# Mutational analysis of a minibinder against a DUF2384 protein

The target was a DUF2384 domain-containing protein from Cytophagales.

Target sequence: MNTIVSIPAAAATGMQFVQQVRTGLPTAEAQRQVRQLAVELDLTLGDMSGILATAERTFARQLSADKALALNKSQAERLLLLQLLAAHGLAVFEDQGKFNRWLRRPLPVLQQQSPLQLLDTVTGFRVVDQLLGRMEHGVYS

Starting binder sequence: SEEEYRRRKRRVLREVESIMARFRRGEDPEELKRELERLREKNRHFSLAIYLDISDAINEIEKAMQ

Structure prediction before any mutation:
């Protein structure tokens, strides 16, 4: 089933996004979103931990603890950025498999790095989203 | 390859189901939990979705042991 960002991220204004980041994600929602994105984007544990700027061993502990998944504000922001990027990518490619392959494709404009590799920084999210915007609107510059 | 990736996912999930069927039949939950933990470790670099599915199975056994 296609997992469109159903409420906060898809419908959020800029200020709504800021407020959601400041308040954080409830633990149940964090778990749902991590699982949803892992399935949609075929992510590994290493992929997600890099995106959340968290050591893989630390993130694995968060996932397997008897406590619910509690993300700090930085991790929550990055997860929300990933949700937005995934929705944008699906809209541009109109095919989840095509977007997932593009995410892993080394691109000359990215110095032979893949879009997925860039998502370990917030600036990388901006660069990848900008590329998606150019593809969506056919910009030739 | 994509086919090989999906085949591995299906195989691991069938192994989880087999372990959980043994759990429902009353085999030792401590032993079955250890089997799931080994399976999770074996596949930890393969798929986060699989990692989480195995973790769900472990949690189900742990809940029943309380």
């Amino acid at each position: 089933m296609n997992t469109i960002v159903s409420i906060p991220a898809a419908a959020a204004t800029g200020m709504q996004f800021v407020q959601q980041v400041r308040t954080g994600l409830p633990t149940a929602e964090a778990q749902r979103q991590v699982r949803q994105l892992a399935v949609e984007l075929d992510l590994t544990l290493g992929d997600m931990s890099g995106i959340l700027a968290t050591a893989e061993r630390t993130f694995a502990r968060q996932l397997s603890a008897d406590k619910a998944l509690a993300l700090n504000k930085s991790q929550a922001e990055r997860l929300l950025l990933l949700q937005l990027l995934a929705a944008h990518g699906l809209a541009v490619f109109e095919d989840q498999g095509k977007f997932n392959r593009w995410l892993r494709r080394p691109l000359p404009v990215l110095q032979q790095q893949s879009p997925l590799q860039l998502l370990d920084t917030v600036t990388g999210f901006r660069v990848v989203d900008q590329l998606l915007g150019r593809m969506e609107h056919g910009v030739y510059s | 390859s994509e086919e090989e990736y999906r085949r591995r996912k299906r195989r691991v999930l069938r192994e989880v189901e087999s372990i959980m069927a043994r759990f429902r039949r009353g085999e030792d939950p401590e032993e079955l939990k250890r089997e799931l933990e080994r399976l999770r470790e074996k596949n930890r670099h393969f798929s986060l979705a699989i990692y989480l599915d195995i973790s769900d199975a472990i949690n189900e056994i742990e809940k029943a042991m309380q």

All structures and binding outcomes described here were computed, not measured.

## 1. Phe46His/Leu48Thr

Binder Phe46, in helix 2, grazed target Thr44. Binder Leu48, in helix 3, nestled among target Ala38, Thr44, Leu45 and Met48 and shared a backbone hydrogen bond with target Leu43. Against the starting design, which served as the first template, the pair was predicted to be far worse. The binder could not be placed reliably. Threonine may have been too small and polar for that largely hydrophobic site, although this design did not separate the mutations.

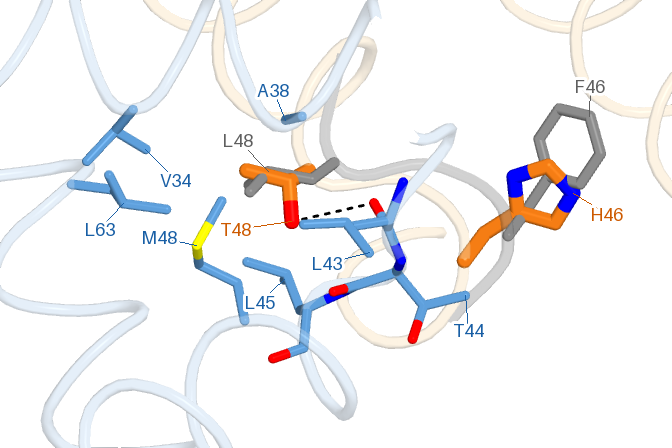
Phe46His/Leu48Thr, with old side chains in gray, new ones in orange and target residues, including Ala38, Thr44, Leu45 and Met48, in blue. These views use one predicted model apiece and draw its polar contacts as dashes; only those that persist from model to model count as bonds in the text.

## 2. Phe46His

Binder Phe46, beside target Thr44, was mutated alone. Under Phe46His, the interface was predicted to weaken. Histidine still brushed Thr44, and the salt bridge from binder Glu2 to target Arg101 disappeared. The smaller setback implicated Leu48Thr in the additional damage in design 1.

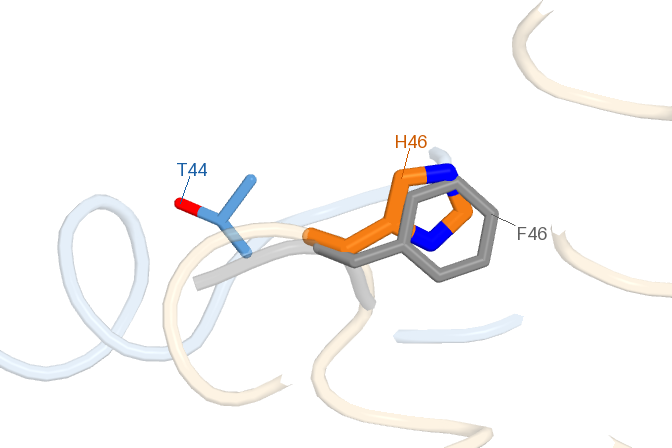
Phe46His beside target Thr44.

## 3. Phe46Leu

The same phenylalanine was replaced with leucine. Modelling Phe46Leu suggested better binding, and this design became the template. Contact with target Thr44 stayed marginal, but target Asp42 gained a hydrogen bond from binder Tyr5 and a salt bridge from binder Lys9. A smaller, still hydrophobic residue may have let helix 1 settle against Asp42. The bridge to target Arg101 was again lost, so its loss alone was unlikely to explain design 2.

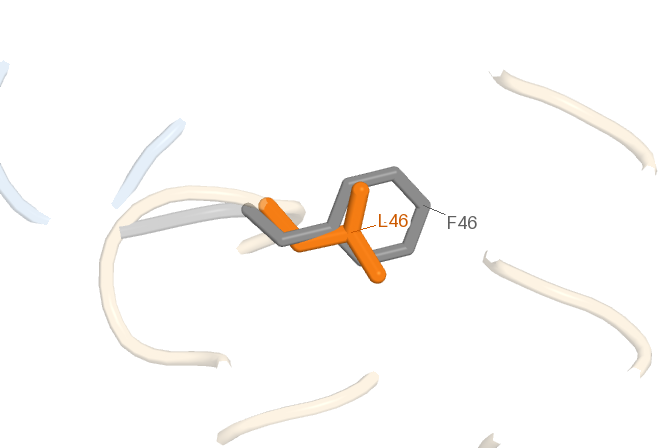
Phe46Leu, with no target residue near enough to be shown.

## 4. Ile58Thr/Glu62Ala

Neither Ile58 nor Glu62, in binder helix 3, touched the target consistently. Relative to the template, the double mutant was predicted to be worse. The new residues also made no lasting contact, so the contacts offered no explanation. Polar threonine may have disturbed the binder's own packing.

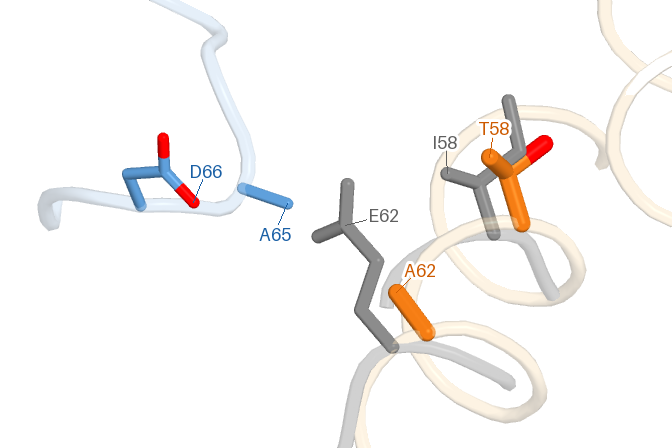
Ile58Thr/Glu62Ala with target Ala65 and Asp66.

## 5. Leu48Ile/Ser55Val

Binder Leu48 occupied the site lined by target Ala38, Thr44, Leu45 and Met48, whereas binder Ser55 had no regular partner. With these mutations, the predicted interface became much weaker, and no reliable binding geometry emerged. Isoleucine matches leucine in size but branches nearer the backbone, so the site may have been sensitive to shape. A contribution from Ser55Val could not be excluded.

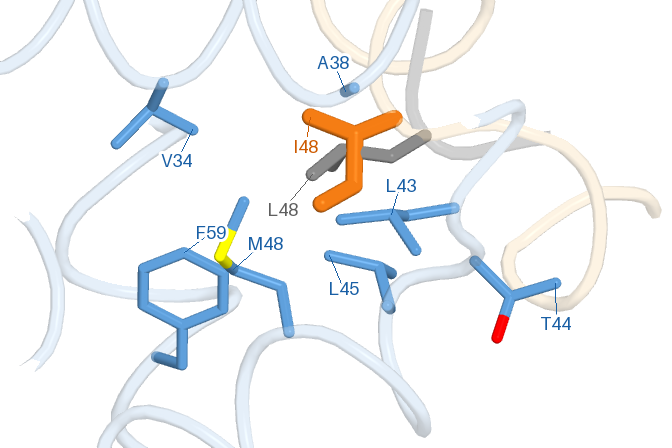
Leu48Ile among target residues including Ala38, Thr44, Leu45 and Met48.

## 6. Tyr5Phe/Asp56Leu

Binder Tyr5 lay against target Asp42 and hydrogen-bonded to it, while binder Asp56 formed a salt bridge with target Arg35. Computation suggested far poorer binding for the pair. Neither replacement kept a steady contact. Phenylalanine lacks the hydroxyl and leucine the negative charge, so both were plausibly poor matches for these charged partners, but their separate costs were unknown.

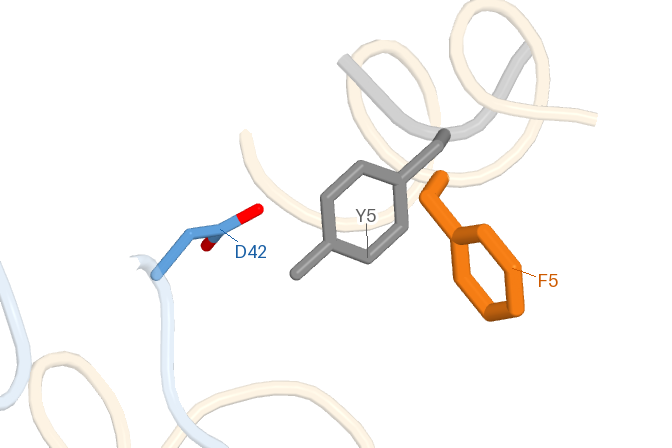
Tyr5Phe with target Asp42.

## 7. Lys9Arg/Glu62Lys

Binder Lys9 paired with target Asp42, and binder Glu62 had no stable contact. The mutant and the template were predicted to be about equivalent, and the template was kept. Arginine preserved the Asp42 salt bridge, binder Lys62 formed another with target Asp66, and binder Arg40 hydrogen-bonded to target Ser64. The added polar contacts may have done little more than replace interactions with water.

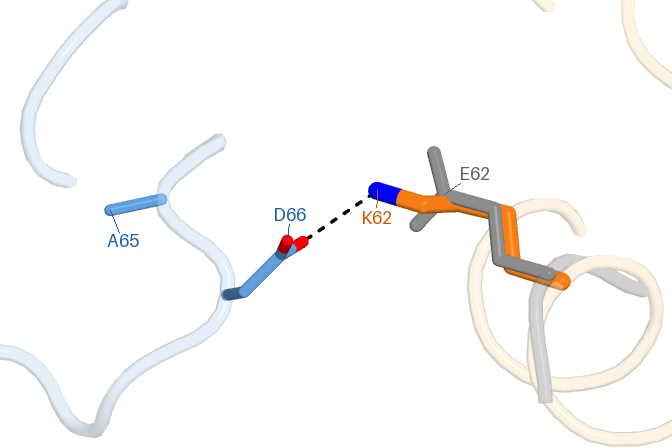
Glu62Lys with target Ala65 and Asp66.

## 8. His45Phe/Asp56Glu

Binder His45 lightly touched target Thr44 and Glu56, and binder Asp56 paired with target Arg35. Under His45Phe/Asp56Glu, the interface was expected to become far weaker. Phenylalanine still grazed Thr44 and glutamate kept the salt bridge, so the contacts did not explain so large a loss. A hydrophobic ring in polar surroundings or strain from the longer acid could have contributed.

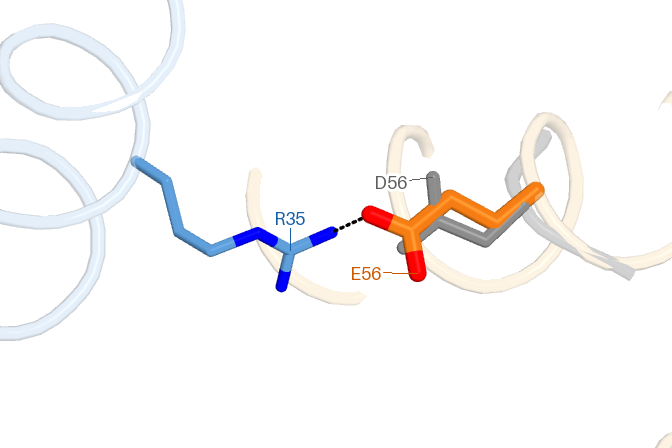
Asp56Glu with target Arg35.

## 9. Asn59Lys

Asn59, in binder helix 3, made no persistent target contact. Modelling Asn59Lys suggested essentially unchanged binding, and the template stayed in place. The lysine only skimmed target Leu63 and Ala65, apparently too loosely to matter.

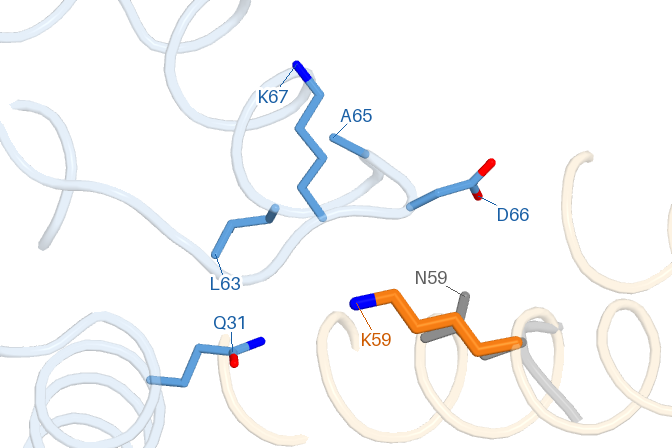
Asn59Lys with target residues including Leu63, Ala65 and Asp66.

## 10. Tyr5Thr/Glu62Arg

Binder Tyr5 rested on target Asp42 and hydrogen-bonded to it, while binder Glu62 remained unengaged. Against the template, this pair was predicted to be better, and both mutations were carried forward. Threonine gave up the Asp42 contacts, and arginine formed a salt bridge with target Asp66. The charge reversal plausibly helped, but lysine had made that bridge without net benefit in design 7, so neither mutation could be credited alone. That Tyr5 was dispensable here pointed toward Asp56Leu as the costlier change in design 6.

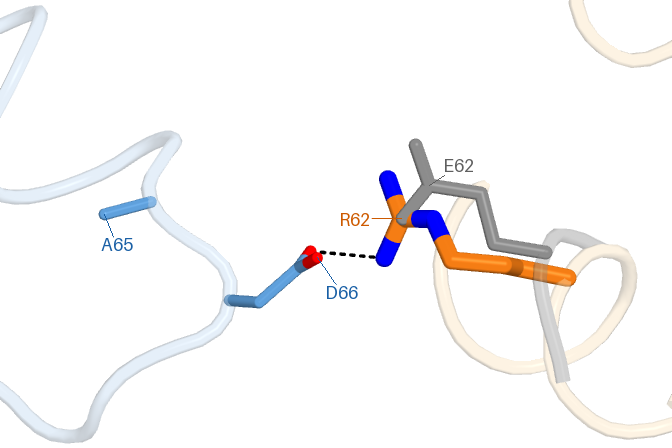
Glu62Arg with target Ala65 and Asp66.

## 11. Lys9Ala

Binder Lys9 formed a salt bridge with target Asp42. With alanine in its place, the predicted interface became weaker. The short, neutral side chain made no steady contact, suggesting that the charge pair had usefully tethered helix 1 to this target loop.

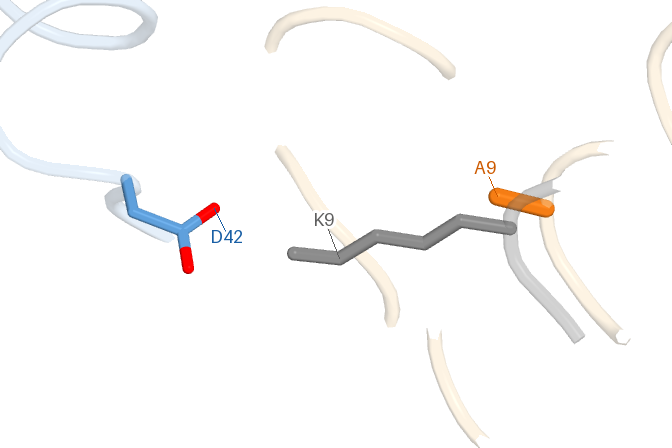
Lys9Ala with target Asp42.

## 12. Ser55Thr

Binder Ser55 had no consistent partner on the target. Computation suggested better binding for Ser55Thr, which joined the template. Threonine made glancing contact with target Leu63 and Ser64. Its extra methyl group may have filled a small gap while the hydroxyl was retained.

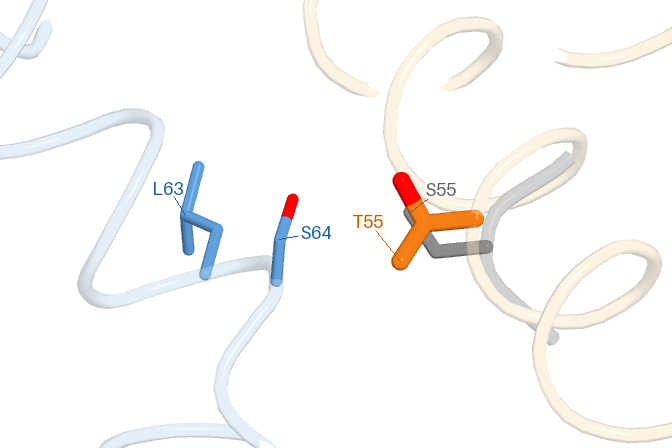
Ser55Thr with target Leu63 and Ser64.

## 13. Leu52Ile

Leu52, in binder helix 3, lay against target Arg35 and Leu63. Compared with the template, Leu52Ile was predicted to be roughly equivalent and was not adopted. Isoleucine kept both contacts. Binder Leu48 gained packing against target Phe59 while binder Asp56 lost its bridge to target Arg35, changes that may have offset each other.

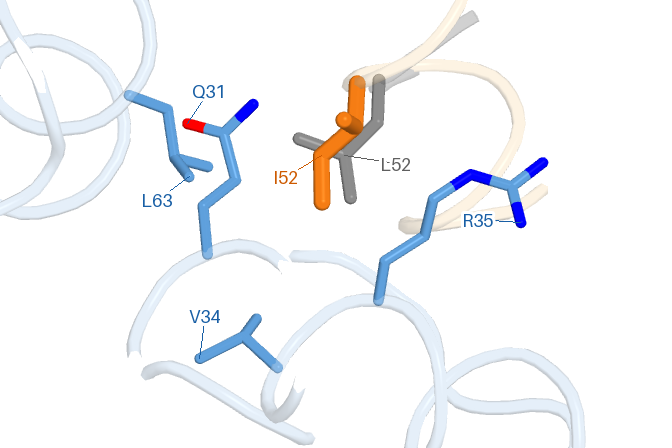
Leu52Ile with target Gln31, Val34, Arg35 and Leu63.

## 14. Leu52Val

Binder Leu52, which spanned target Arg35 and Leu63, was shortened to valine. Under this mutation, the interface was predicted to weaken. Valine retained Arg35 but no longer reached Leu63. That loss probably outweighed the contact that binder Leu48 again gained with target Phe59.

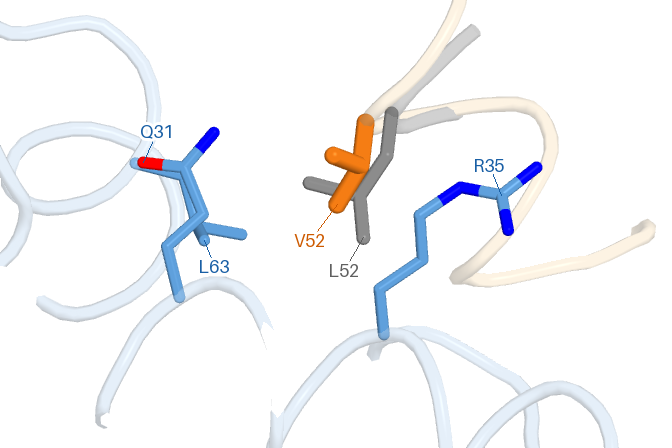
Leu52Val with target Gln31, Arg35 and Leu63.

## 15. His45Arg

Binder His45 sat at the fringe of target Thr44 and Glu56. Modelling His45Arg suggested little change in binding, and the template was retained. Arginine merely brushed Thr44 and formed no salt bridge with Glu56, so its positive charge apparently went unused.

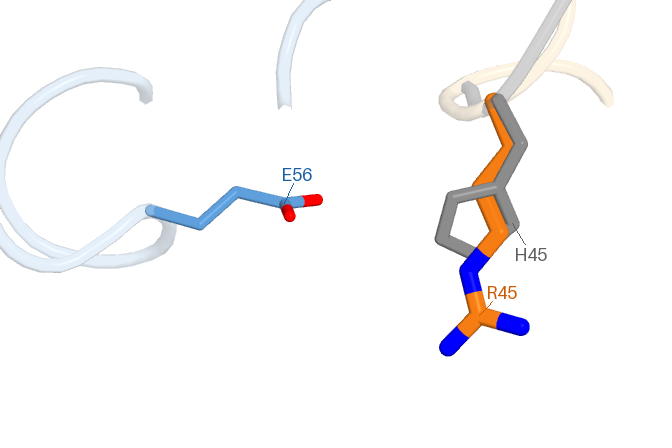
His45Arg with target Glu56.

## 16. His45Asp/Asn59Lys

Binder His45 bordered target Thr44 and Glu56, and binder Asn59 lacked a stable partner. Relative to the template, the pair was predicted to be better, and both mutations were kept. The lysine now hydrogen-bonded to the backbone of target Leu63 and Ala65 and lay against target Ser64. The aspartate sat near the like-charged target Glu56, a normally unfavorable arrangement. The lysine contacts offered the likelier explanation, but Asn59Lys alone had been neutral in design 9, so any benefit from it may have depended on His45Asp or the intervening mutations.

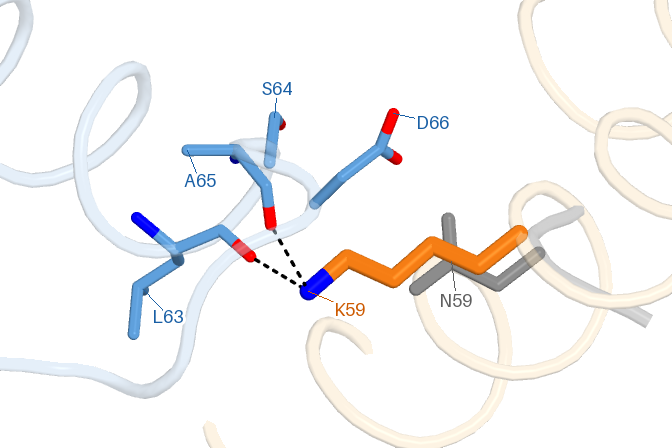
Asn59Lys with target Leu63, Ser64, Ala65 and Asp66.

## 17. Leu52Trp

Binder Leu52, still against target Arg35 and Leu63, was enlarged to tryptophan. The predicted interface became neither clearly stronger nor weaker, and leucine was retained. The ring kept both contacts and added target Gln31, Val34 and Leu69. Binder Arg44, Leu48 and Thr55 gained packing against target Leu45, Phe59 and Ser64, respectively, while binder Arg40 lost a hydrogen bond to Ser64. The site appeared to accommodate extra bulk without rewarding it.

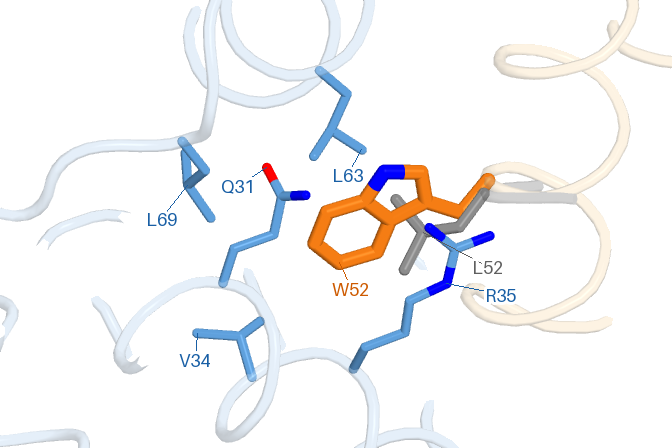
Leu52Trp with target Gln31, Val34, Arg35, Leu63 and Leu69.

## 18. Arg44His/Leu48Ser

Binder Arg44 formed a salt bridge with target Glu56, and binder Leu48 sat among target Ala38, Thr44, Leu45 and Met48. Computation suggested far poorer binding for the pair, with no dependable placement on the target. Serine probably left the hydrophobic site unfilled, and the shorter, mostly neutral histidine was unlikely to sustain the bridge. Either could have contributed.

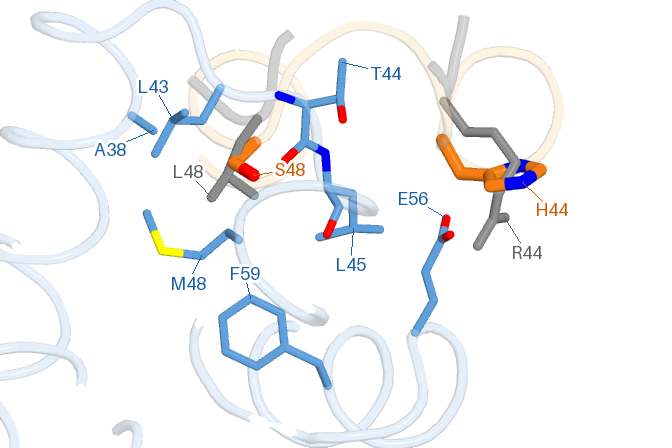
Arg44His/Leu48Ser with target residues including Ala38, Leu45, Met48 and Glu56.

## Final design and predicted preferences

Design 16 was the best overall and was predicted to be far better than the start, with a confidently modelled interface. It carried Tyr5Thr/His45Asp/Phe46Leu/Ser55Thr/Asn59Lys/Glu62Arg.

Final binder sequence: SEEETRRRKRRVLREVESIMARFRRGEDPEELKRELERLREKNRDLSLAIYLDITDAIKEIRKAMQ

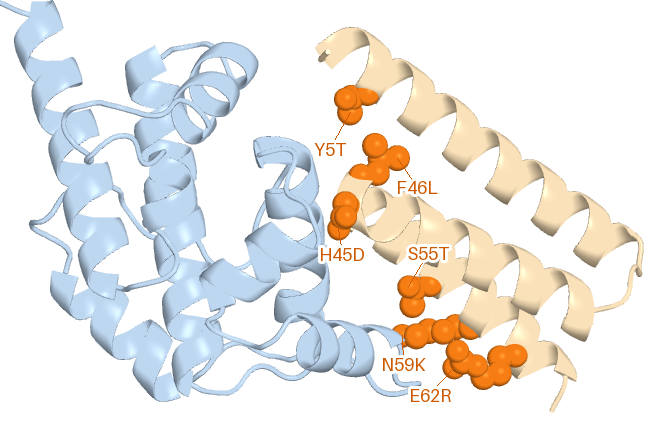
The final complex, with the target in pale blue, the binder in pale orange and side chains that differ from the start as orange spheres.

The predictions favored a hydrophobic center on binder helix 3. Leu48 filled the site around target Ala38, Thr44, Leu45 and Met48, with a backbone hydrogen bond to target Leu43, and binder Tyr51 covered target Leu45 and Leu63. Binder position 52 appeared to need a hydrophobic side chain long enough to span target Arg35 and Leu63. Nearby, leucine was preferred at binder position 46 and threonine at 55.

Around this center, the favored design mostly offered complementary charges. Binder Lys9, Arg44 and Arg62 met target Asp42, Glu56 and Asp66, respectively, and binder Asp53 and Asp56 met target Arg35. Binder Lys59 engaged the target backbone at Leu63 and Ala65. Of these binder residues, only Lys9 was tested by removing its charge alone.

The predictions argued against alanine at binder position 9, histidine at 46 and valine at 52. Above all, they favored keeping binder Leu48 and Asp56: every design that replaced either fared far worse, although each also carried a second mutation.